User: The target is a DUF4430 domain-containing protein from Erysipelotrichaceae.

Target sequence: MNNEKEMDCRGRDFGRNSGLCAGLQRVKTETVAGAKTINVTVVNEIDGTELFSGAIKTDAETLGGMLEGAPELKAKMETSTYGRLLTALLDVEQGDMATGPWWLYESENNEACKTAGFCPAVDETPIQDQDQFTFKYTDSY

Starting minibinder: QEEFYIRLGDGRRLRIRLEKEETSEGEIYRARLDISIGDNHYEATIDAESGKNPRFRVRFGDEEPDPEDEFVIRNFLQAARQALRQFIRRARQ

Here is the predicted structure of the unmutated complex.
């Protein structure tokens, strides 16, 4: 049985005045005045070290915006028209396109990640207060 | 077994097909990608290689990518690797 999921601009508002397309406004509408808190863990699975664990305060609307505005993560991103590609965290650079290692990320509670069944590109992943993300430098599953 | 689509407003599209195959030597997992960017079409496969050093390996189709497409393709591969990793995790629960 095919488990088809559609992921396009409908999951992200087409303009600055659109509300939530999925009708999620009541379930997760509570926000802390002024800033979101995003819980971030960064792990190098190649050598088994935890590079960062902490809360990031941000007003960003997307995971890409949070990364850009969080100097403690030292993120590097390359621009593309599908959004930015994460290429480094904490001075650890992504490897070869075919063999890695890569910066993979996941979330057990982010709504976009749950709806899609995986986290989309950083600029296509909206974030909410109290979201948790784990970034893993890995070539494995 | 599972399919995902990413569509951008300018006609760029990705289809990801996540597959599980049971063999006498164990389970094989892969993601097959069909990528359309304008008039260009690209194919890629991500294999979850098993054995003593399990890892992902990306194989590309015959068409050499235009340089303009490289980062879009890399972003699509990133999404597909994440989808495949989650697919494997769910299958192994």
């Amino acid at each position: 049985m095919n488990n088809e999921k559609e992921m396009d601009c409908r999951g992200r508002d087409f303009g600055r005045n659109s509300g939530l397309c999925a009708g999620l406004q009541r379930v997760k509408t509570e926000t802390v005045a002024g800033a979101k808190t995003i819980n971030v863990t960064v792990v190098n699975e190649i050598d088994g070290t935890e590079l960062f664990s902490g809360a990031i305060k941000t007003d960003a609307e997307t995971l890409g915006g949070m990364l850009e505005g969080a100097p403690e993560l030292k993120a590097k991103m390359e621009t593309s028209t599908y959004g930015r590609l994460l290429t480094a965290l904490l001075d650890v650079e992504q490897g070869d396109m075919a063999t890695g290692p890569w910066w993979l990320y996941e979330s057990e509670n982010n709504e976009a990640c749950k709806t899609a069944g995986f986290c989309p590109a950083v600029d296509e992943t909206p974030i909410q207060d109290q979201d948790q993300f784990t970034f893993k430098y890995t070539d494995s599953y | 077994q599972e399919e995902f689509y990413i569509r951008l407003g300018d006609g760029r599209r990705l289809r990801i097909r996540l597959e599980k195959e049971e063999t006498s030597e164990g389970e094989i997992y892969r993601a097959r990608l069909d990528i359309s960017i304008g008039d260009n079409h690209y194919e890629a496969t991500i294999d979850a290689e098993s054995g003593k050093n399990p890892r992902f390996r990306v194989r590309f189709g015959d068409e050499e990518p235009d340089p303009e497409d490289e980062f879009v393709i890399r972003n699509f591969l990133q999404a597909a690797r994440q989808a495949l990793r989650q697919f494997i995790r769910r299958a192994r629960q």

All structures and outcomes here are computed predictions about the interface, not measurements.

What does the binder swap P54I do?

Expert: P54, in a loop, rests against target Y141 and hydrogen-bonds to target S140 through its backbone. The swap is predicted to be harmful. Isoleucine touches target W102, D139, S140 and Y141, but binder R55 and F56 lose their bonds to D139, suggesting that it displaces the adjoining strand.

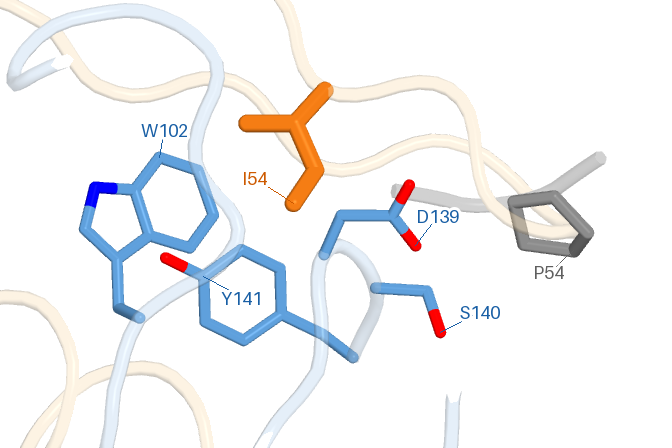
P54I near target W102, D139, S140 and Y141, with the old side chain gray, the new one orange and target residues blue. The close-ups each come from a single predicted structure, whose polar contacts are dashed; the text goes by what most predictions agree on, which may be fewer bonds.

User: What about Q86V, in the helix?

Expert: Q86 hydrogen-bonds to target E106 and touches target F118. The modelled interaction gets weaker. Valine still meets F118 but has no polar group for E106, which probably explains the cost.

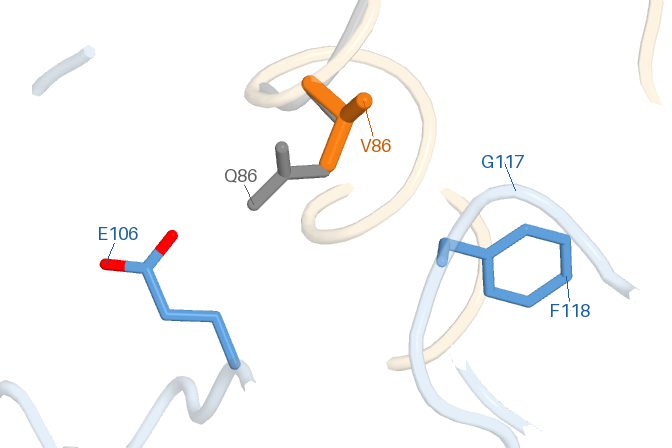
Q86V beside target E106, G117 and F118.

User: And E2F with L8F, in the first strand?

Expert: E2 has no steady contact, while L8 touches target Y82. The pair is predicted to be harmless but brings no gain, so it is not kept. Neither phenylalanine settles on the target, suggesting that the leucine contact is dispensable.

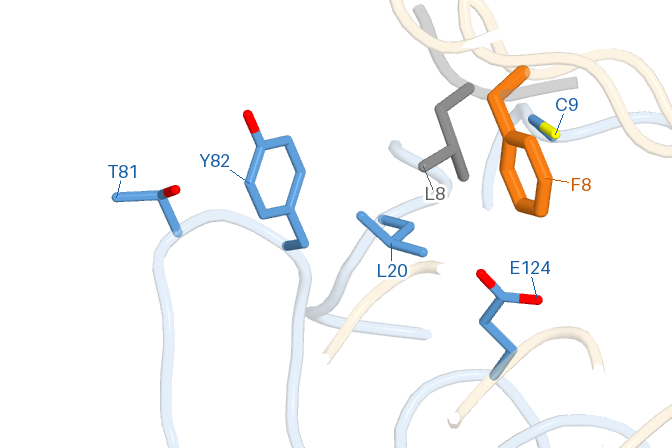
L8F with target T81, Y82 and E124.

User: How does R57L fare?

Expert: R57, in the fifth strand, lies against target T99. This variant underperforms in silico. Leucine loses that contact, and binder F56 and V58 lose their backbone bonds to target D139 and A98. Arginine may help keep the strand aligned.

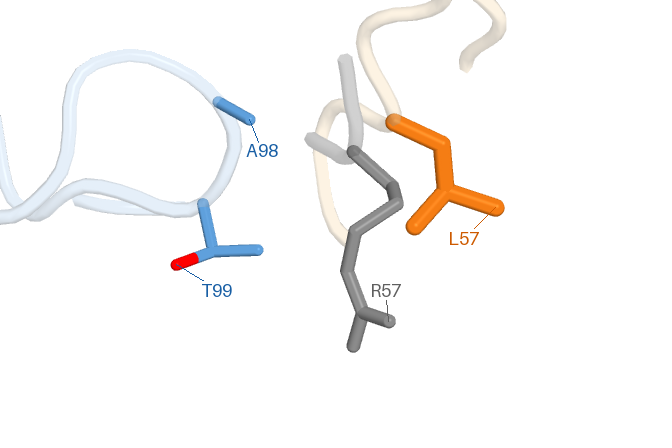
R57L near target A98 and T99.

User: What happens with Q1F and F71N?

Expert: Q1, at the chain's start, has no steady partner, and helix residue F71 touches target E78. The modelled interaction is about the same. F1 stays free, while N71 hydrogen-bonds to target E78 and T79, perhaps compensating for the lost ring.

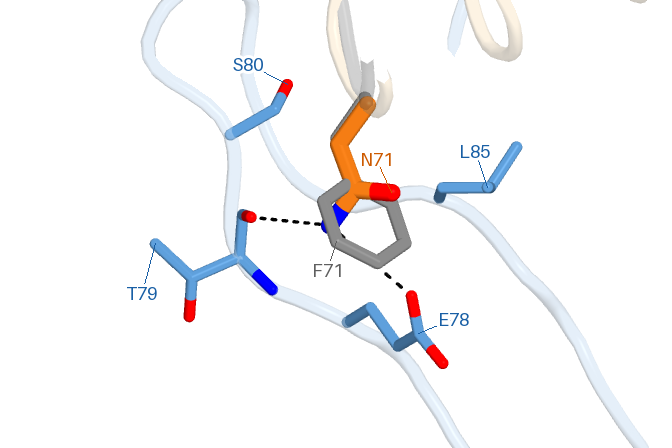
F71N among target E78, T79, S80 and L85.

User: And V58E, in the fifth strand?

Expert: V58 nestles against target A98, and their backbones hydrogen-bond. The swap is predicted to be harmful. Glutamate loses both contacts, and the strand's bonds to target D139 go too. A charge seems poorly suited to this nonpolar spot.

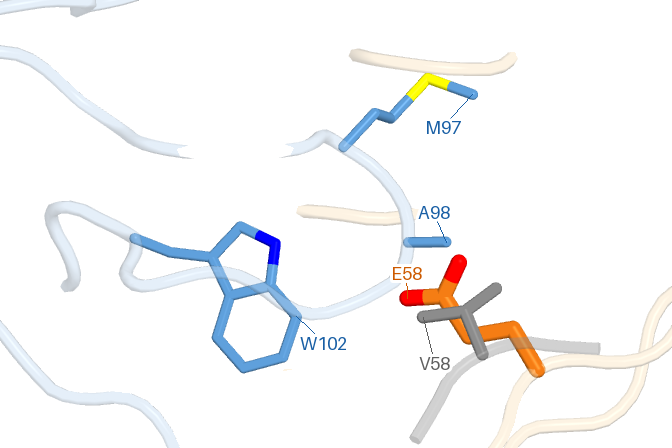
V58E near target M97, A98 and W102.

User: What does Y5M do?

Expert: Y5, in the first strand, makes no lasting target contact. The variant performs about equally in silico. Methionine makes none either, which likely explains the indifference.

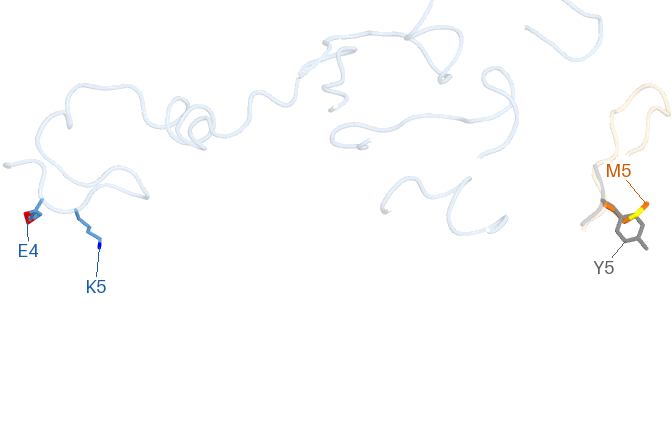
Y5M with target E4 and K5.

User: How about P54W with R57Y?

Expert: P54 meets target S140 and Y141, and R57 meets target T99. The modelled interaction gets much weaker. Tryptophan retains only Y141, tyrosine just grazes target A98, and the strand's backbone bonds to target A98 and D139 disappear. Either ring, or both, may push the strand out of place.

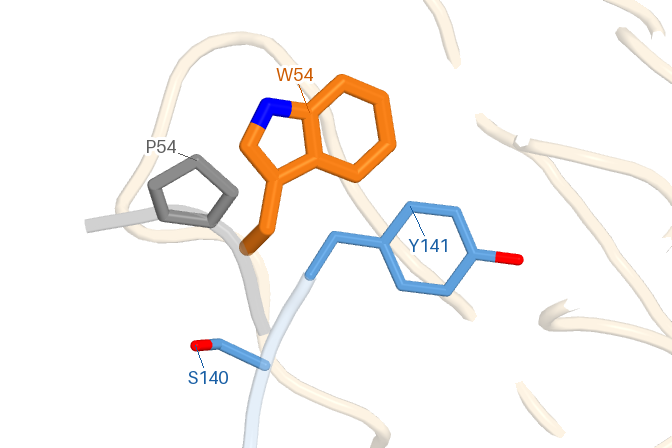
P54W beside target S140 and Y141.

User: And A83I with R89D, both in the helix?

Expert: A83 touches target F118, while R89 forms a salt bridge with target E106, near target K136. The pair is predicted to be very harmful. Isoleucine still meets F118, but aspartate finds no partner. Crowding, the lost bridge or both could be responsible.

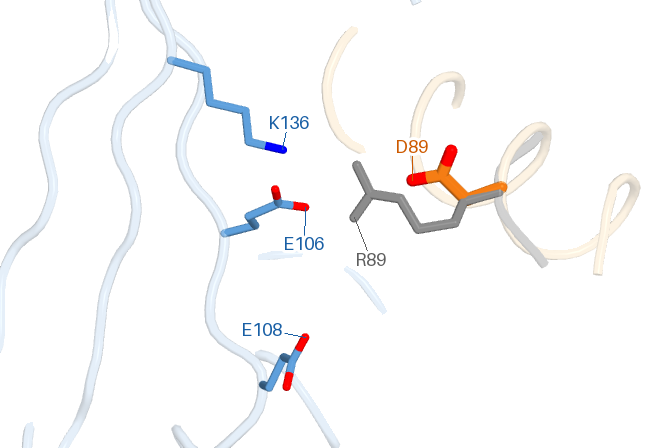
R89D near target E106, E108 and K136.

User: What about F4Y with A79I?

Expert: F4, in the first strand, leans on target F118, which helix residue A79 only brushes. This variant outperforms the start in silico and becomes the best design so far, so both swaps carry forward. Tyrosine keeps its contact, while isoleucine reaches target Y82, F118 and A121. Filling that hydrophobic space is a plausible reason, though neither swap is tested alone.

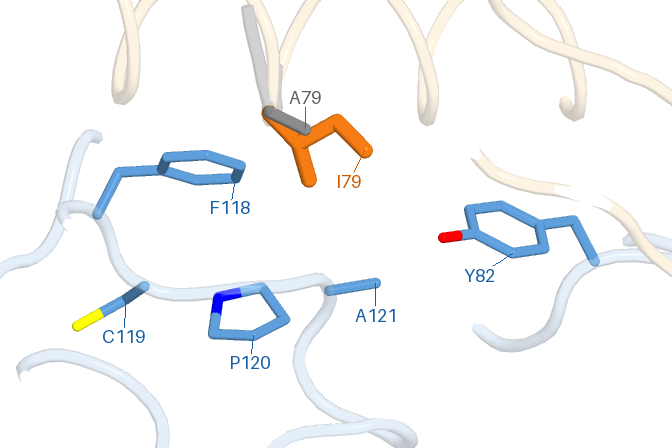
A79I among target Y82, F118 and A121.

User: On that design, what do L8M and Q82F do?

Expert: L8 touches target Y82. Binder Q82, in the helix, lies against target L104 and Y105 and hydrogen-bonds to the target backbone at Y105 and C119. The modelled interaction gets much weaker. Methionine merely skims target E124, and phenylalanine makes nonpolar contacts in glutamine's place. Leaving that backbone without its polar partner may be costly.

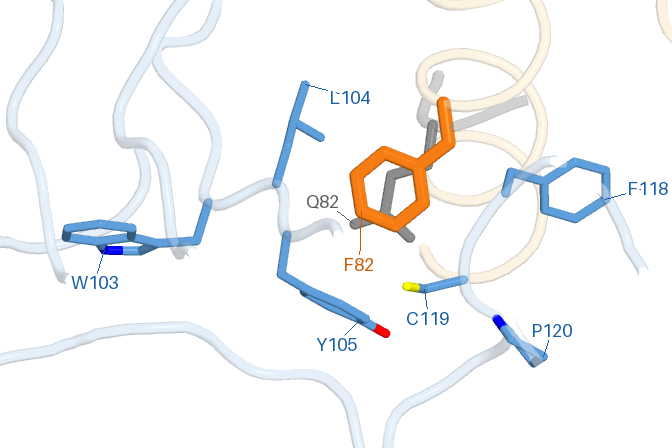
Q82F with target L104, Y105, F118 and C119.

User: And A83I with R89S?

Expert: A83 sits against target F118, and R89 pairs with target E106. The variant underperforms badly in silico. Isoleucine keeps its contact and serine has none. Since serine is neutral, an added negative charge cannot explain both results, leaving bulk at 83 or the missing arginine as likely causes.

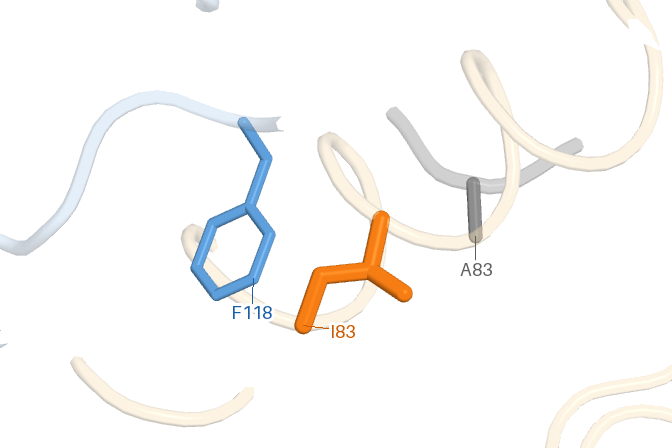
A83I beside target F118.

User: How do the helix swaps V72I and Q82M fare?

Expert: V72 touches target T81 and Y82, while binder Q82 bonds to the target backbone at Y105 and C119. Together the swaps are predicted to be harmful. Isoleucine loses contact, and methionine touches target L104 and Y105 without hydrogen bonds. This again hints that glutamine's amide matters, although V72I may contribute.

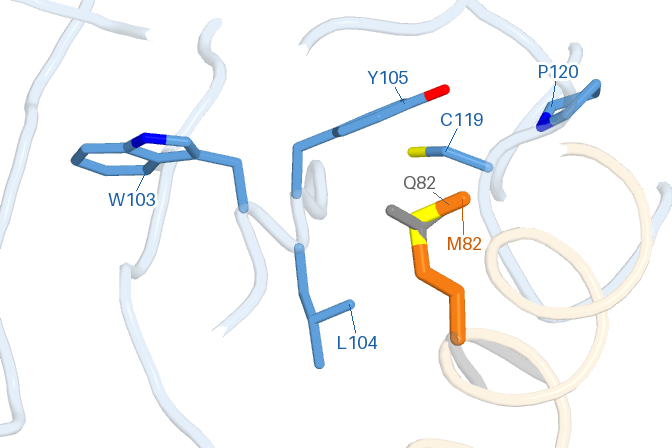
Q82M near target L104, Y105 and C119.

User: What about R57A with Q86R?

Expert: R57 touches target T99, and Q86 contacts target E106, G117 and F118. The modelled interaction gets far weaker. Alanine makes no steady contact, and the new arginine holds only G117. Other swaps at each position were costly alone, so both losses may count.

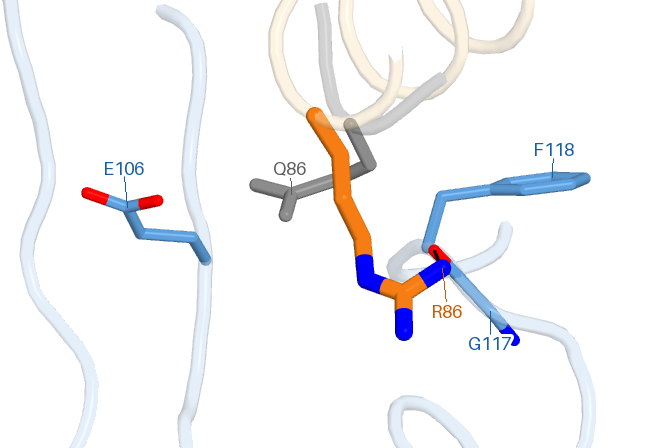
Q86R with target E106, G117 and F118.

User: And F71L?

Expert: F71 now rests on target E78 and L85. The swap is predicted to be harmless, though it is not adopted. Leucine touches target E78 and S80, so an aromatic ring seems unnecessary here.

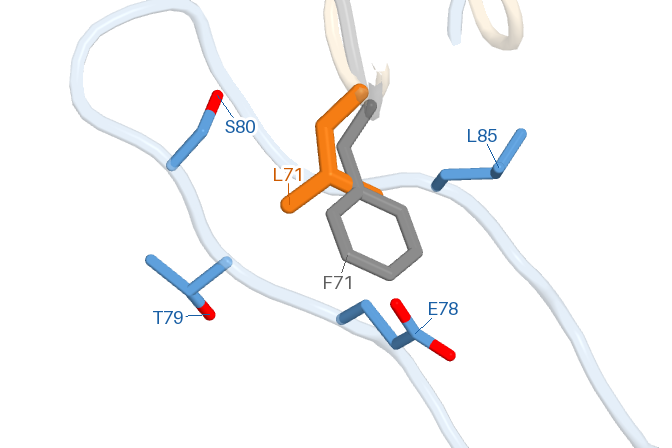
F71L near target E78, S80 and L85.

User: What does its helix neighbour E70I do?

Expert: E70 only just reaches target M97. The modelled interaction is essentially unchanged. Isoleucine has no steady contact, consistent with a peripheral position.

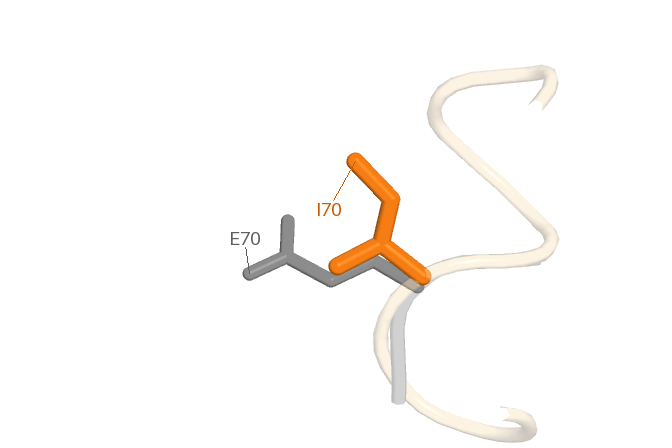
E70I, with no target residue close enough to draw.

User: How about R85D, also in the helix?

Expert: R85 forms a salt bridge with target E45, bonds to the backbone of target S140 and touches target Y141, while sitting near the positive target K136. The swap is predicted to be very harmful. Aspartate pairs with K136 but loses the other contacts and lies near the negative target E106. Arginine's reach and charge probably both matter.

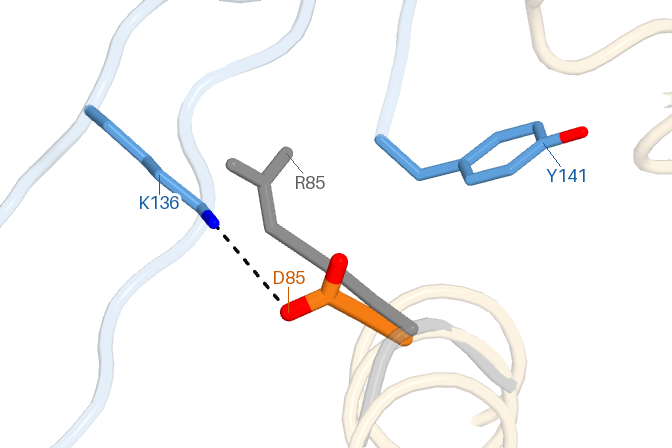
R85D with target K136 and Y141.

User: And A83V alone?

Expert: A83 lies against target F118. The variant underperforms severely in silico. Valine keeps that contact, while binder R12 lets go of target T81. The contacts do not clearly explain so large a drop, but with both A83I variants it suggests there is little room for a branched side chain.

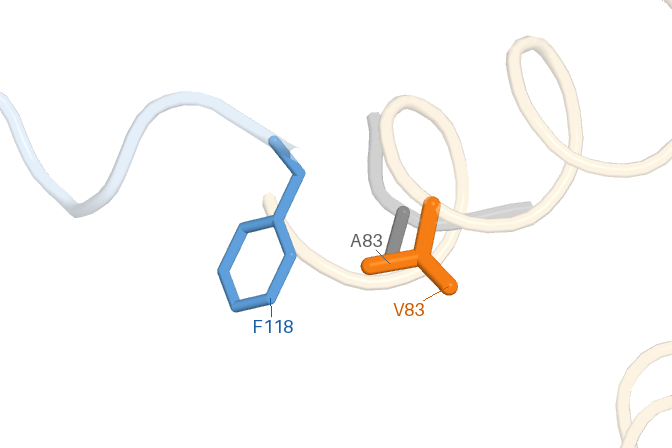
A83V beside target F118.

User: What happens with R81E?

Expert: R81, in the helix, lies along target W102 and L104. The modelled interaction gets stronger, and the swap is kept. Glutamate preserves both contacts and adds a hydrogen bond to W102, whose ring NH can donate to a carboxylate. Binder Q78 also gains a bond to target Y105. These gains appear to outweigh binder R12 losing target T81.

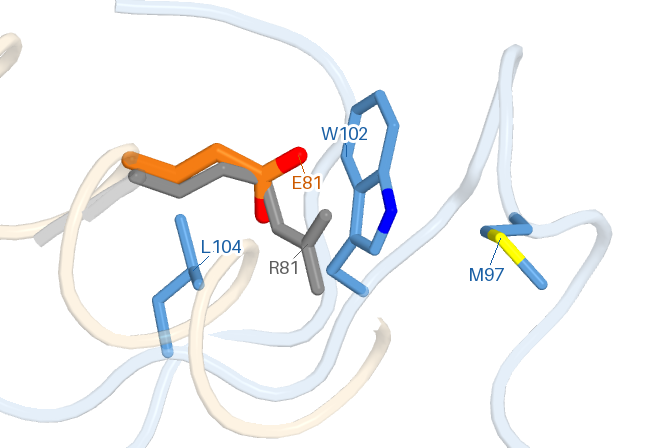
R81E near target M97, W102 and L104.

User: Which design comes out best overall?

Expert: The one carrying F4Y, A79I and R81E, which outperforms the start in silico and has a confidently predicted interface.

Final sequence: QEEYYIRLGDGRRLRIRLEKEETSEGEIYRARLDISIGDNHYEATIDAESGKNPRFRVRFGDEEPDPEDEFVIRNFLQIAEQALRQFIRRARQ

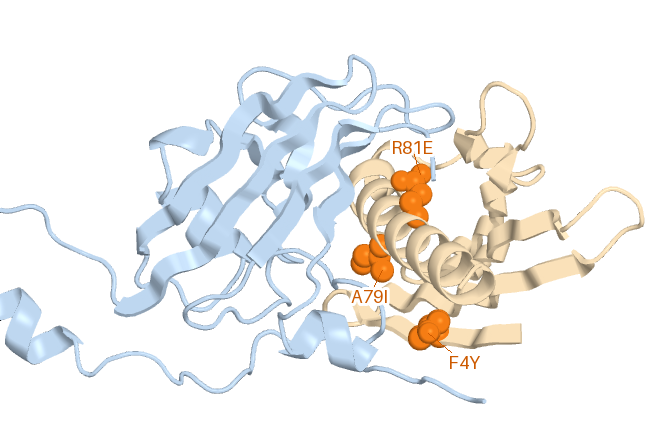
The final complex, with the target pale blue, the binder pale orange and the side chains from F4Y, A79I and R81E as orange spheres.

User: What does this target want from a binder?

Expert: The predictions favor a helix that combines close nonpolar fit with well-placed polar groups. Around target F118, they favor a small alanine at binder position 83 and isoleucine at 79, the latter tested only alongside Y4. They also favor glutamate at 81 for target W102, arginine at 85 for target E45, S140 and Y141, and glutamine at 86 for target E106. Binder Q82 and R89 look worth keeping, though that evidence comes from paired swaps.

Beside the helix, binder P54, R57 and V58 appear to support backbone pairing with target A98 and D139. Binder positions 1, 2, 5, 70 and 71 tolerate the swaps tried. The predictions argue against bulk at 54 or 83, negative charge at 58 or 85, and trading the hydrogen-bonding glutamines at 82 and 86 for purely hydrophobic side chains.